Antibody Recognition of a Bacterial DUF397 Domain

The surface considered here belongs to a DUF397 domain-containing protein from bacteria. It combines a helical face, where Leu50, Trp53, Glu54, Leu57 and Asp58 lie, with neighbouring strands that present Glu4, Tyr6, Arg32, Phe37 and Pro64. Greasy patches therefore sit beside acidic groups and one basic side chain. The binder is an antibody Fv, made of a heavy (VH) and a light (VL) variable domain. Antibody residues are always marked VH or VL; unmarked residues belong to the target. Numbering runs sequentially along each chain.

Target sequence: MTVERYAFNDCEATTAAGVPLRIPAGVHHVERRSLVFRVRLGGRELDLTLAEWERLLDAGCVGPVVAAADPPGTGETHPG

Starting antibody, the first parent sequence: VH: EVQLVQSGGDLVQPGGSLRLSCAVSGFTISDNTMTWVRQAPGRGLEWVSLINTAGITGYADSVKGRFTISRDNSKNTLYLQMNSLRVEDTAVYYCARLTQVEPNGKAKDYWGQGTLVTVSS VL: DIQMTQSPSALSASVGDRVTITCQASQDIIMGVNWYQQKPGKAPKLLIYDTSTLHTGVPSRFSGGGSGTDFTFTISSLQPEDIATYYCHQRHGNFYTFGQGTKVELK

Modelled complex:
């Protein structure tokens, strides 16, 4: 199974080919291919390495769509 | 070179509170997603909580509302505040930076030594 | 929340045996799975990440595979030092999940 919907904050990414680009906020389809995560942006696709995908998750730039359809990064922040 | 040194484990009664600490050297915790994982005696690993680089937190359902993950960036130290403790919270608690793939395609993870929390009357 | 169901919970095998452990996810996993080895009194040790990639220094008798909801971990020829508990692990957004573990013992 191969395609899921993910919520994005407006963020910058670098494609697997090394091309920087901006991913607009919204819900986009993401498919895991053998070497890349393929993001569908309207009429085009971009491919992210696993490392770049993890960076976006860690930075709060992307997360799975939840029942409330909230963008990622809406959780509580706990500074120490 | 990397060390995650844990402290704060103790014997506490049900309903009590405890704060675990994880002092990190060798990398900056605010640049990494940090997590707590626990293991009850004779049982398997259970993810407890994380805090990502943006400061966003996640919790397992079993601890949500009772435990709070936090960090002090000036001390490079991760915390887990545990309130309303129950007997089933008895476990060795690990702080960790779980598997993260670097741009070169290789993964790294780091684990603390573990600290025992015993909840018993 | 994604649940990871690991099978079997325990097994006994002889030195030289092929050991296979499975991990089933409650929904498709696009991130793949990682596999950890844990010996008593020690923190878990990463063996395999991204489903099938061996971590640095891990012997080639260990392998992983699978996709979607069904993942496998194999020790092609069990050695005495492989006696441990093995866990699958995955990330979904801001959640991590471990399987319940599989204890591998010598016969």
């Amino acid at each position: 199974m191969t395609v899921e919907r993910y919520a994005f904050n407006d963020c910058e990414a670098t494609t697997a080919a090394g091309v920087p680009l901006r991913i607009p906020a919204g819900v986009h389809h993401v498919e895991r291919r053998s070497l890349v995560f393929r993001v569908r942006l309207g009429g085009r696709e971009l491919d992210l390495t696993l490392a770049e995908w993890e960076r976006l998750l860690d930075a709060g730039c992307v997360g799975p769509v939840v029942a409330a359809a909230d963008p990622p990064g809406t959780g509580e922040t706990h500074p120490g | 070179e990397v060390q995650l040194v844990q402290s704060g484990g103790d014997l506490v009664q049900p309903g009590g509170s405890l704060r675990l600490s994880c002092a990190v050297s060798g990398f900056t915790i605010s640049d990494n997603t940090m997590t707590w994982v626990r293991q009850a005696p004779g049982r398997g690993l259970e993810w407890v909580s994380l805090i990502n680089t943006a400061g966003i937190t996640g919790y397992a359902d079993s601890v949500k509302g009772r435990f709070t993950i936090s960090r002090d960036n000036s001390k490079n130290t991760l915390y887990l505040q545990m309130n309303s403790l129950r007997v089933e919270d008895t476990a060795v608690y690990y702080c960790a930076r779980l598997t993260q793939v670097e741009p070169n395609g290789k993964a790294k993870d780091y684990w603390g030594q573990g600290t025992l929390v015993t909840v018993s009357s | 929340d994604i649940q990871m169901t690991q099978s079997p919970s325990a097994l006994s095998a002889s030195v030289g045996d092929r050991v296979t452990i499975t991990c089933q996810a409650s929904q498709d996993i696009i991130m793949g799975v990682n596999w950890y080895q844990q010996k008593p009194g020690k923190a878990p040790k990463l063996l395999i990440y991204d489903t099938s990639t061996l971590h640095t220094g891990v012997p080639s008798r260990f392998s992983g595979g699978g996709s979607g909801t069904d993942f496998t971990f194999t020790i092609s020829s069990l050695q005495p030092e492989d006696i441990a508990t093995y866990y699958c692990h995955q990330r979904h957004g801001n959640f991590y999940t471990f399987g319940q573990g599989t204890k591998v013992e010598l016969k």

Structures and outcomes alike were computed, not measured: a structure prediction model proposed each interface, and its scoring of that interface decided how each mutation was judged. Whether any of these antibodies really binds is unknown.

Step 1 paired two CDR mutations, VL D50M and VL R91F. Recognition of the target was predicted to deteriorate greatly, and the parent sequence stayed as it was. In the parent, VL Asp50 formed a salt bridge with Arg32 and touched Leu50, while VL Arg91 lay against Leu57 and paired with Asp58. Neither replacement carries a charge, so the loss of both salt bridges probably contributed. The model settled on no reliable placement for the variant.

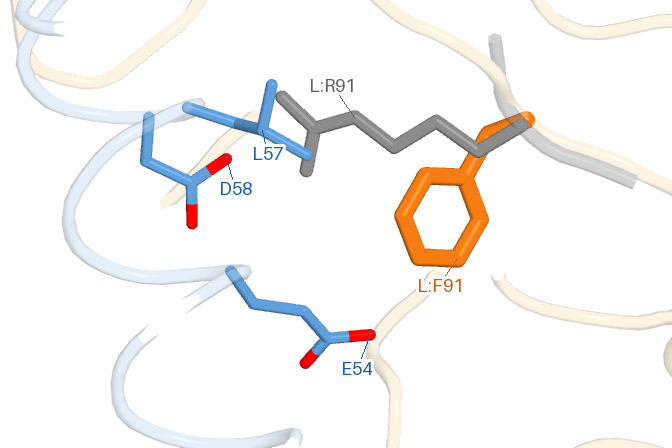
VL R91F near Glu54, Leu57 and Asp58, with the old side chain gray, the new one orange and the target blue; the variant is laid onto the earlier pose. The close-ups each come from a single predicted structure, whose polar contacts are dashed; the text counts only contacts that most of the models share.

Step 2 joined VH T33R in CDR-H1 with VH Q100I in CDR-H3. The grip of the double variant was predicted to loosen greatly, so neither mutation was kept. VH Thr33 had hydrogen-bonded to Asp58, and VH Gln100 had only brushed Glu54 and Asp58. Arginine could in principle pair with these acids, but the predicted placement was too uncertain to show whether it did, or which mutation did the harm.

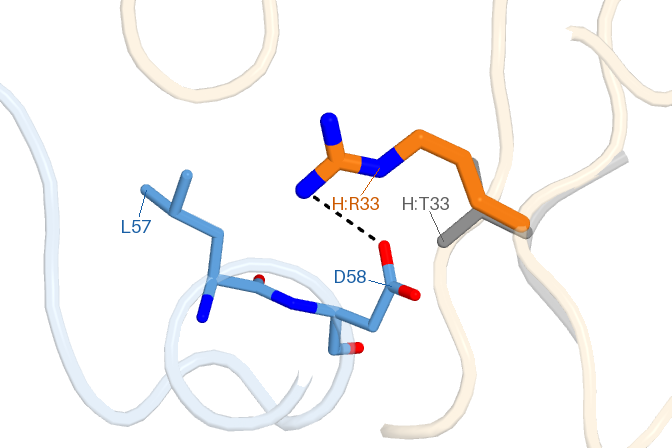
VH T33R beside Leu57 and Asp58.

Step 3 combined VH I56V, VH E102K, VL D28N and VL D50E. Following these mutations, the complex showed strongly impaired predicted binding, and the parent was retained. VH Ile56 had made light contact with a loop around Gly73 and Glu76, VH Glu102 with Ala51, and VL Asp28 with Thr2 and Glu4. VL Asp50 held the salt bridge to Arg32. Glutamate keeps that charge on a longer side chain, but without a dependable pose the fall cannot be assigned to any one change.

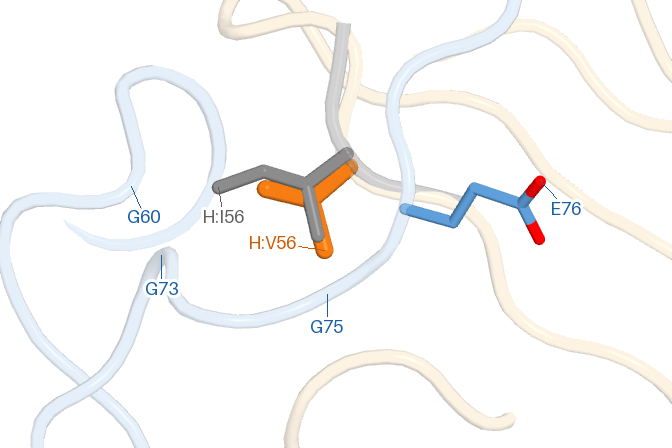
VH I56V near Gly60, Gly73, Gly75 and Glu76, laid onto the earlier pose.

Step 4 brought together VH I56D, VL I30Y, VL G93P and VL N94D. Recognition was predicted to deteriorate greatly, and nothing was carried forward. VL Ile30, in CDR-L1, had nestled among Glu4, Tyr6, Arg32 and Phe37, its backbone hydrogen-bonded to Arg32. The other three residues touched the target only lightly. Tyrosine's bulk may have been hard to fit at VL position 30, though the model gave no trustworthy pose to confirm it.

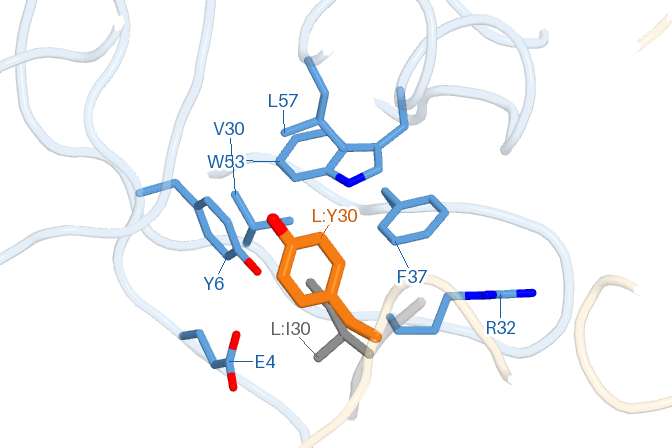
VL I30Y among Glu4, Tyr6, Val30, Arg32, Phe37, Trp53 and Leu57, laid onto the earlier pose.

Step 5 changed two CDR-H2 residues, VH N52D and VH Y59R. The grip of this variant was predicted to loosen greatly, and the parent stood. VH Asn52 had rested against Asp58, whereas VH Tyr59 had only grazed His78. Aspartate at VH position 52 would place negative charge near negative charge, a plausible source of repulsion, but the variant's placement was unresolved.

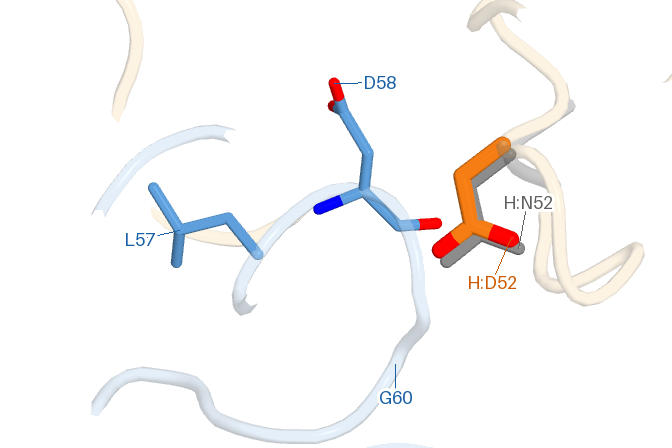
VH N52D near Leu57, Asp58 and Gly60, laid onto the earlier pose.

Step 6 coupled VH G55S in CDR-H2 with VL D50E in CDR-L2. Following the pair, the complex showed strongly impaired predicted binding, and both were dropped. VH Gly55 had made slight contact with Glu76 and Thr77; VL Asp50 had bridged to Arg32 and touched Leu50. The charge at VL position 50 was conserved, so charge alone does not account for the result, and no firm pose emerged to explain it.

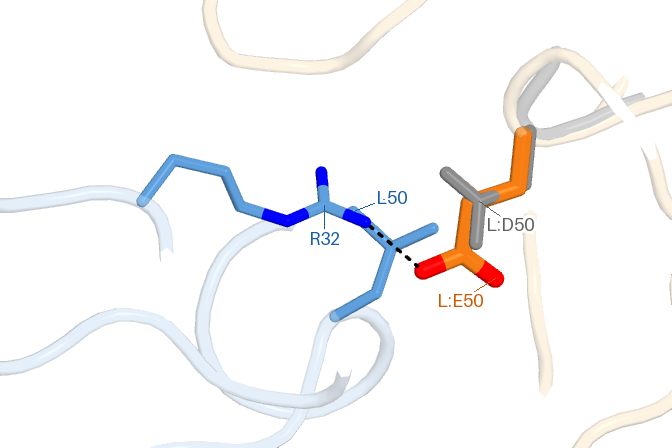
VL D50E opposite Arg32 and Leu50.

Step 7 returned to VH T33R, this time beside VH G55P. Recognition was predicted to improve, and both mutations entered the parent sequence. VH Arg33 now formed salt bridges with Glu54 and Asp58, where threonine had offered only a hydrogen bond to Asp58. VH Pro55 had no lasting contact with the target. The whole pose shifted: VH Ala54 gained backbone-to-backbone hydrogen bonding with Asp58, and VL Arg91 gained a salt bridge with Glu54. Positive charge facing two acids probably helped, but the share due to proline remains unknown.

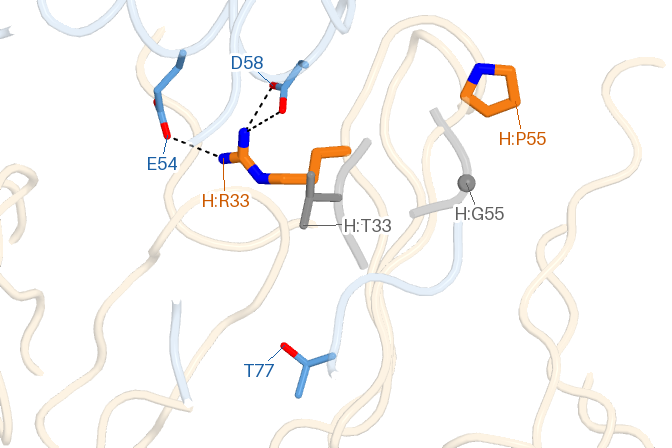
VH T33R and VH G55P near Glu54, Asp58 and Thr77.

Step 8 tested VH I56Q alone. The grip of the variant was predicted to tighten, and glutamine was carried forward. VH Ile56 had made slight contact with Gly60; VH Gln56 lightly touched Leu57 as well. As the pose moved, the side chain of VH Asn52 gained a hydrogen bond to the backbone of Leu57, while VL Ile30 lost its contact with Val30. A polar side chain may simply suit this sparsely contacted edge better than a greasy one.

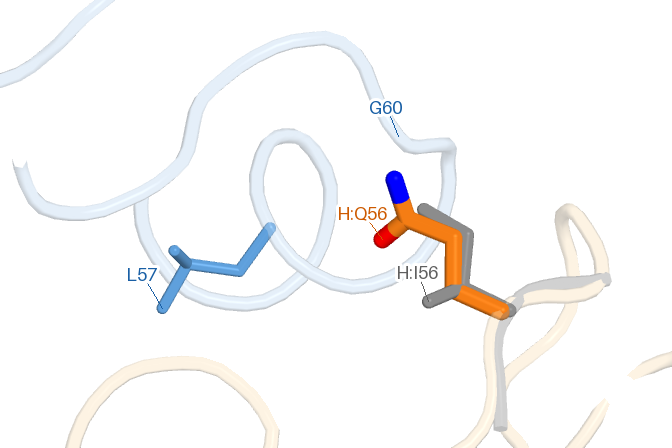
VH I56Q near Leu57 and Gly60.

Step 9 trimmed a CDR-H3 residue with VH P103A. Following it, the complex showed essentially unchanged predicted binding, and proline was retained. Both VH Pro103 and VH Ala103 made only light contact with Ala51, which probably explains why so little depended on the exchange.

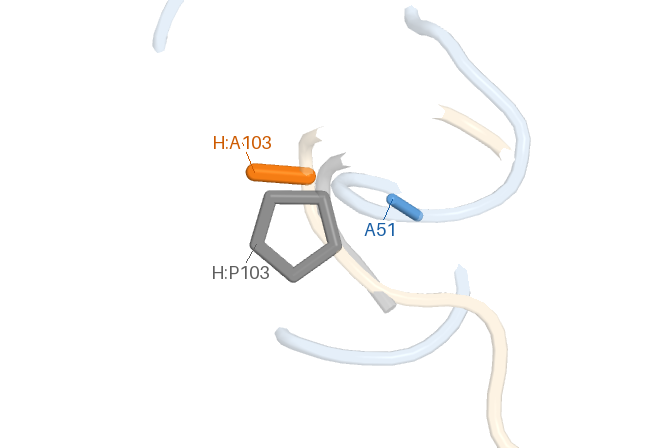
VH P103A beside Ala51.

Step 10 united VH T99V in CDR-H3 with VL M31L in CDR-L1. Recognition was predicted to deteriorate, and the parent was kept. VL Met31 had lain across Phe37, Trp53, Glu54 and Leu57; VL Leu31 kept only Phe37 and Trp53. VH Val99 lost threonine's faint contact with Glu54, and the hydrogen bond from VH Asn52 to Leu57 also disappeared. Leucine's shorter reach may account for part of the decline, but the two mutations were not separated.

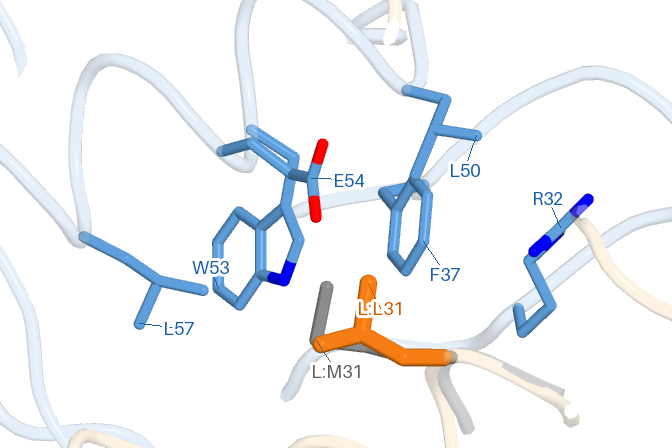
VL M31L among Arg32, Phe37, Leu50, Trp53, Glu54 and Leu57.

Step 11 introduced VL R91D and VL G93N, both in CDR-L3. The grip of the variant was predicted to loosen greatly, and neither was adopted. VL Arg91 had paired with both Glu54 and Asp58 while resting on Leu57; VL Gly93 had skimmed Leu57 and Pro64. Aspartate reverses the charge opposite two acids, so repulsion is a likely contributor, although no reliable pose was obtained.

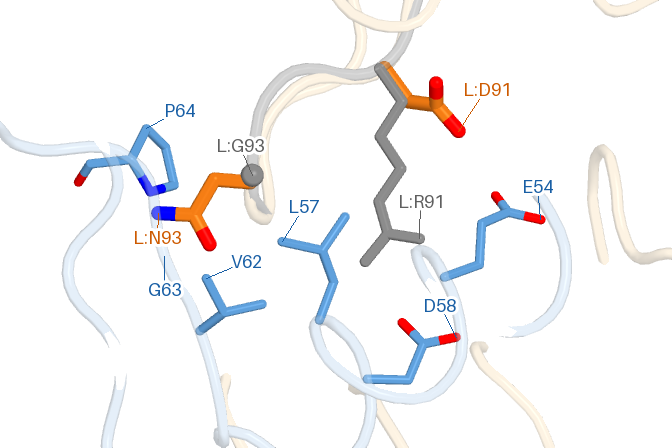
VL R91D and VL G93N near Glu54, Leu57, Asp58, Val62, Gly63 and Pro64, laid onto the earlier pose.

Step 12 grouped VH R33L, VL D28N, VL D50S and VL H92V. Following these mutations, the complex showed strongly impaired predicted binding, and the parent persisted. It had salt bridges from VH Arg33 to Glu54 and Asp58 and from VL Asp50 to Arg32. VL Asp28 hydrogen-bonded to the backbone of Met1, and VL His92 hydrogen-bonded to Glu4 while lying on Pro64. Removing charged partners at several points probably mattered, but the model found no settled arrangement.

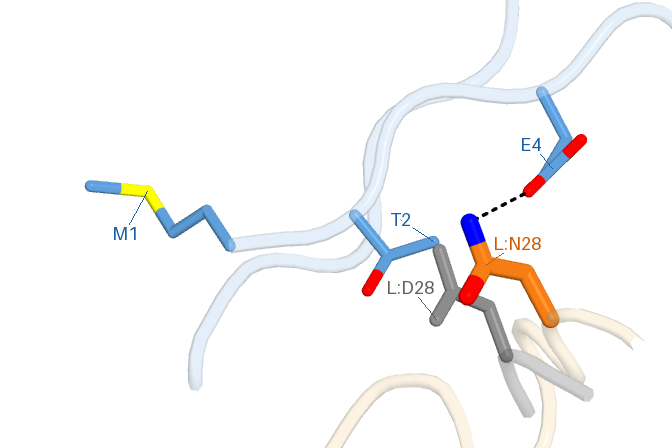
VL D28N near Met1, Thr2 and Glu4.

Step 13 assembled VH T53Q with three neighbouring CDR-L1 mutations, VL D28E, VL I29T and VL I30V. Recognition was predicted to improve, and all four joined the parent sequence. VH Gln53 kept the backbone pairing with Asp58 but lost threonine's side-chain hydrogen bond there. VL Glu28 exchanged a hydrogen bond to Met1 for slight contact with Thr2. VL Thr29 gained a hydrogen bond to Glu4, and VL Val30 touched Val30 and Glu31 while its backbone hydrogen-bonded to Glu4. VL Met31 lost its contact with Glu54. The new polar contacts with Glu4 may have helped; no single mutation can be credited.

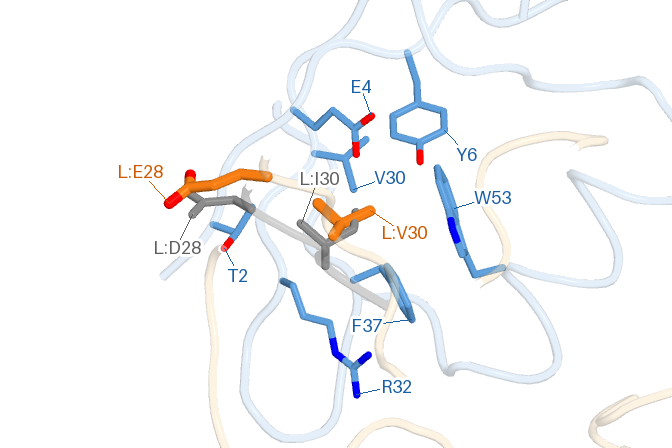
VL I30V and VL D28E near Thr2, Glu4, Tyr6, Val30, Arg32, Phe37 and Trp53.

Step 14 made one small CDR-H2 enlargement, VH A54V. The grip of the variant was predicted to loosen greatly, and alanine stayed. VH Val54 still rested on Ala59 but lost the backbone-to-backbone hydrogen bonding with Asp58. New hydrogen bonds from VH Asn52 to the Asp58 backbone and from VL Glu28 to Thr2 did not compensate. The added bulk probably disturbed a close backbone approach.

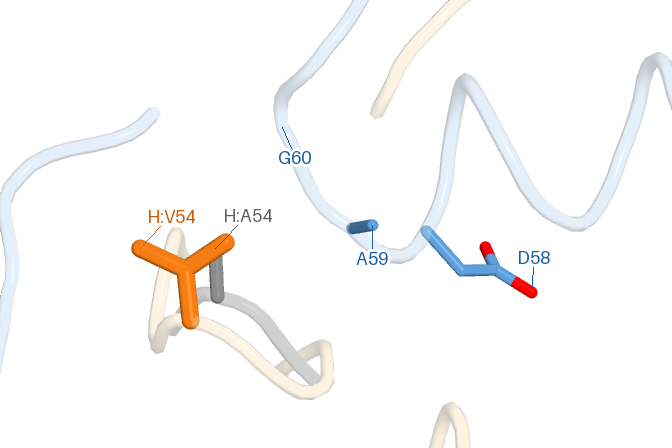
VH A54V near Asp58, Ala59 and Gly60, with the old binder laid onto the new pose.

Step 15 placed greasy residues at four positions: VH R33I, VL E28L, VL T29I and VL G93I. Following them, the complex showed strongly impaired predicted binding, and none was kept. At stake were the salt bridges of VH Arg33 with Glu54 and Asp58 and the hydrogen bond of VL Thr29 to Glu4; VL Glu28 and VL Gly93 made only light contacts. Isoleucine can replace neither polar interaction, a likely part of the cause, though the predicted pose was unreliable.

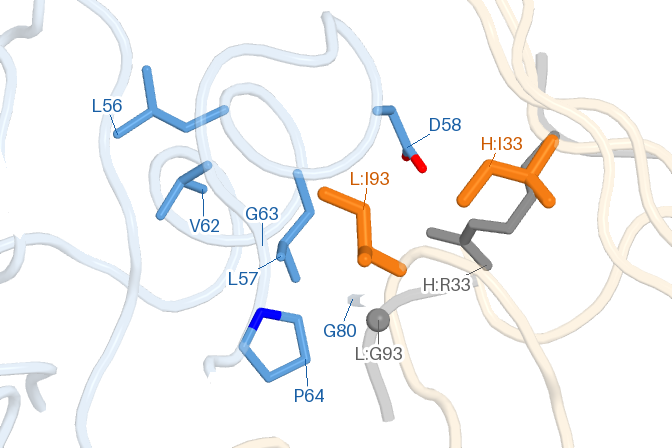
VL G93I and VH R33I near Leu56, Leu57, Asp58, Val62, Gly63, Pro64 and Gly80, laid onto the earlier pose.

Step 16 tried VH Q53Y by itself. Recognition was predicted to deteriorate greatly, and glutamine remained. VH Gln53 had lain against Asp58 and shared backbone hydrogen bonding with it. A bulky aromatic ring may not be accommodated so close to the helix, but the model offered no clear pose from which to judge.

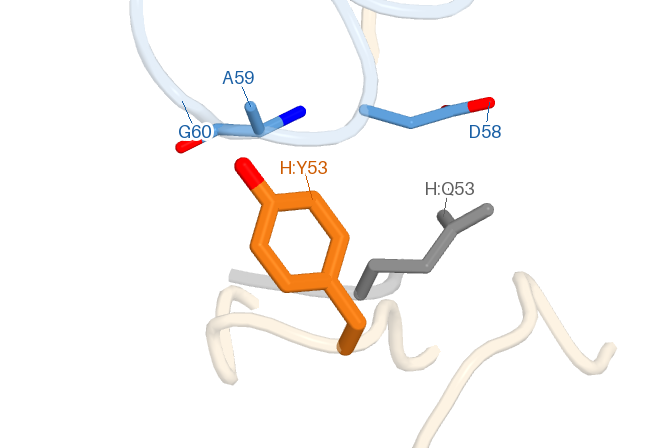
VH Q53Y near Asp58, Ala59 and Gly60, laid onto the earlier pose.

Step 17 altered both chains with VH R33D, VH N52Y, VL R91S and VL H92K. The grip of the variant was predicted to loosen greatly, and the parent was unchanged. VH Arg33 had paired with Glu54 and Asp58, and VL Arg91 with Asp58; VH Asn52 rested on Asp58, and VL His92 met Glu4 and Pro64. Losing both arginines beside the acidic groups probably weakened recognition, though the unsettled model leaves each mutation's share open.

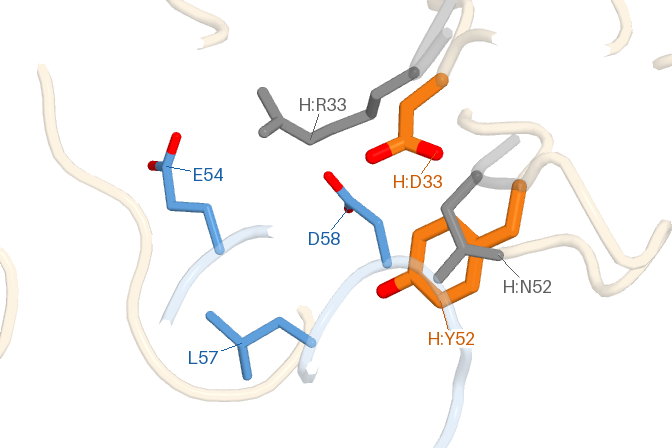
VH N52Y and VH R33D near Glu54, Leu57 and Asp58, laid onto the earlier pose.

Step 18 added two arginines, VH A54R and VH V101R. Following them, the complex showed strongly impaired predicted binding, and both were rejected. VH Arg54 reached Asn9, Gly60 and Cys61 but lost the backbone pairing with Asp58. VH Arg101 gained a salt bridge with Glu54 in place of a backbone hydrogen bond, while VH Arg33 lost its own bridge to Glu54 and VH Asn52 its contact with Asp58. The pose shifted, and the new charged contacts apparently did not repay what the large side chains displaced.

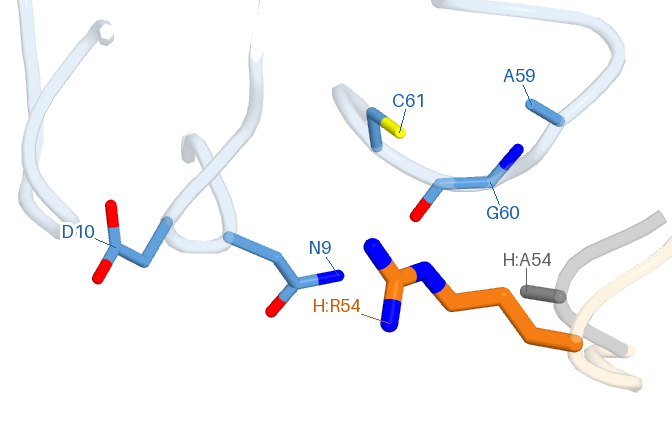
VH A54R near Asn9, Asp10, Ala59, Gly60 and Cys61, with the old binder laid onto the new pose.

The best design overall was thus the parent sequence established at step 13, predicted to bind far better than the starting antibody. It carries VH T33R, T53Q, G55P and I56Q, and VL D28E, I29T and I30V.

Final antibody: VH: EVQLVQSGGDLVQPGGSLRLSCAVSGFTISDNRMTWVRQAPGRGLEWVSLINQAPQTGYADSVKGRFTISRDNSKNTLYLQMNSLRVEDTAVYYCARLTQVEPNGKAKDYWGQGTLVTVSS VL: DIQMTQSPSALSASVGDRVTITCQASQETVMGVNWYQQKPGKAPKLLIYDTSTLHTGVPSRFSGGGSGTDFTFTISSLQPEDIATYYCHQRHGNFYTFGQGTKVELK

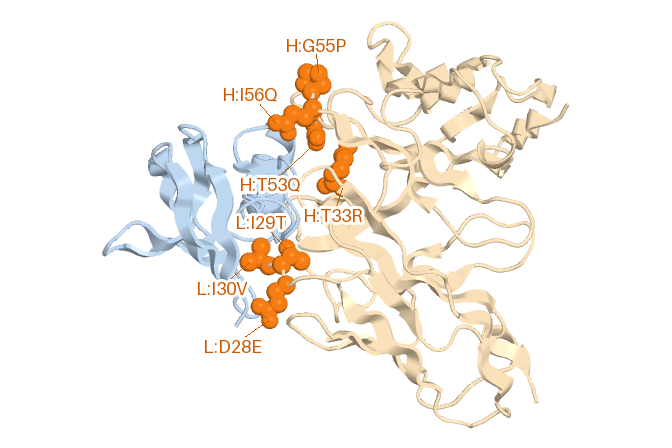
The whole final complex, with the target pale blue, the binder pale orange and the side chains that differ from the start shown as orange spheres.

What this target appears to want is charge matched to charge around a compact, greasy centre. The predictions favor arginine at VH position 33 and VL position 91, facing Glu54 and Asp58, and aspartate at VL position 50, facing Arg32. Every replacement tried from those residues fared far worse, but always in company, and VH T33R itself failed in one pairing before succeeding in another. The clearest lessons come from single mutations: keep VH position 54 as small as alanine, avoid tyrosine at VH position 53, and prefer glutamine to isoleucine at VH position 56. In CDR-L1, threonine at position 29, valine at 30 and methionine at 31 are favored more tentatively, to meet Glu4 and the greasy surface around Phe37 and Trp53. VL His92, against Glu4 and Pro64, and VH Val101, against Leu50 and Ala51, are also best left alone until tested singly. Above all, the predictions advise against adding bulk where backbones meet, and against counting a new salt bridge as a gain before checking what it displaces.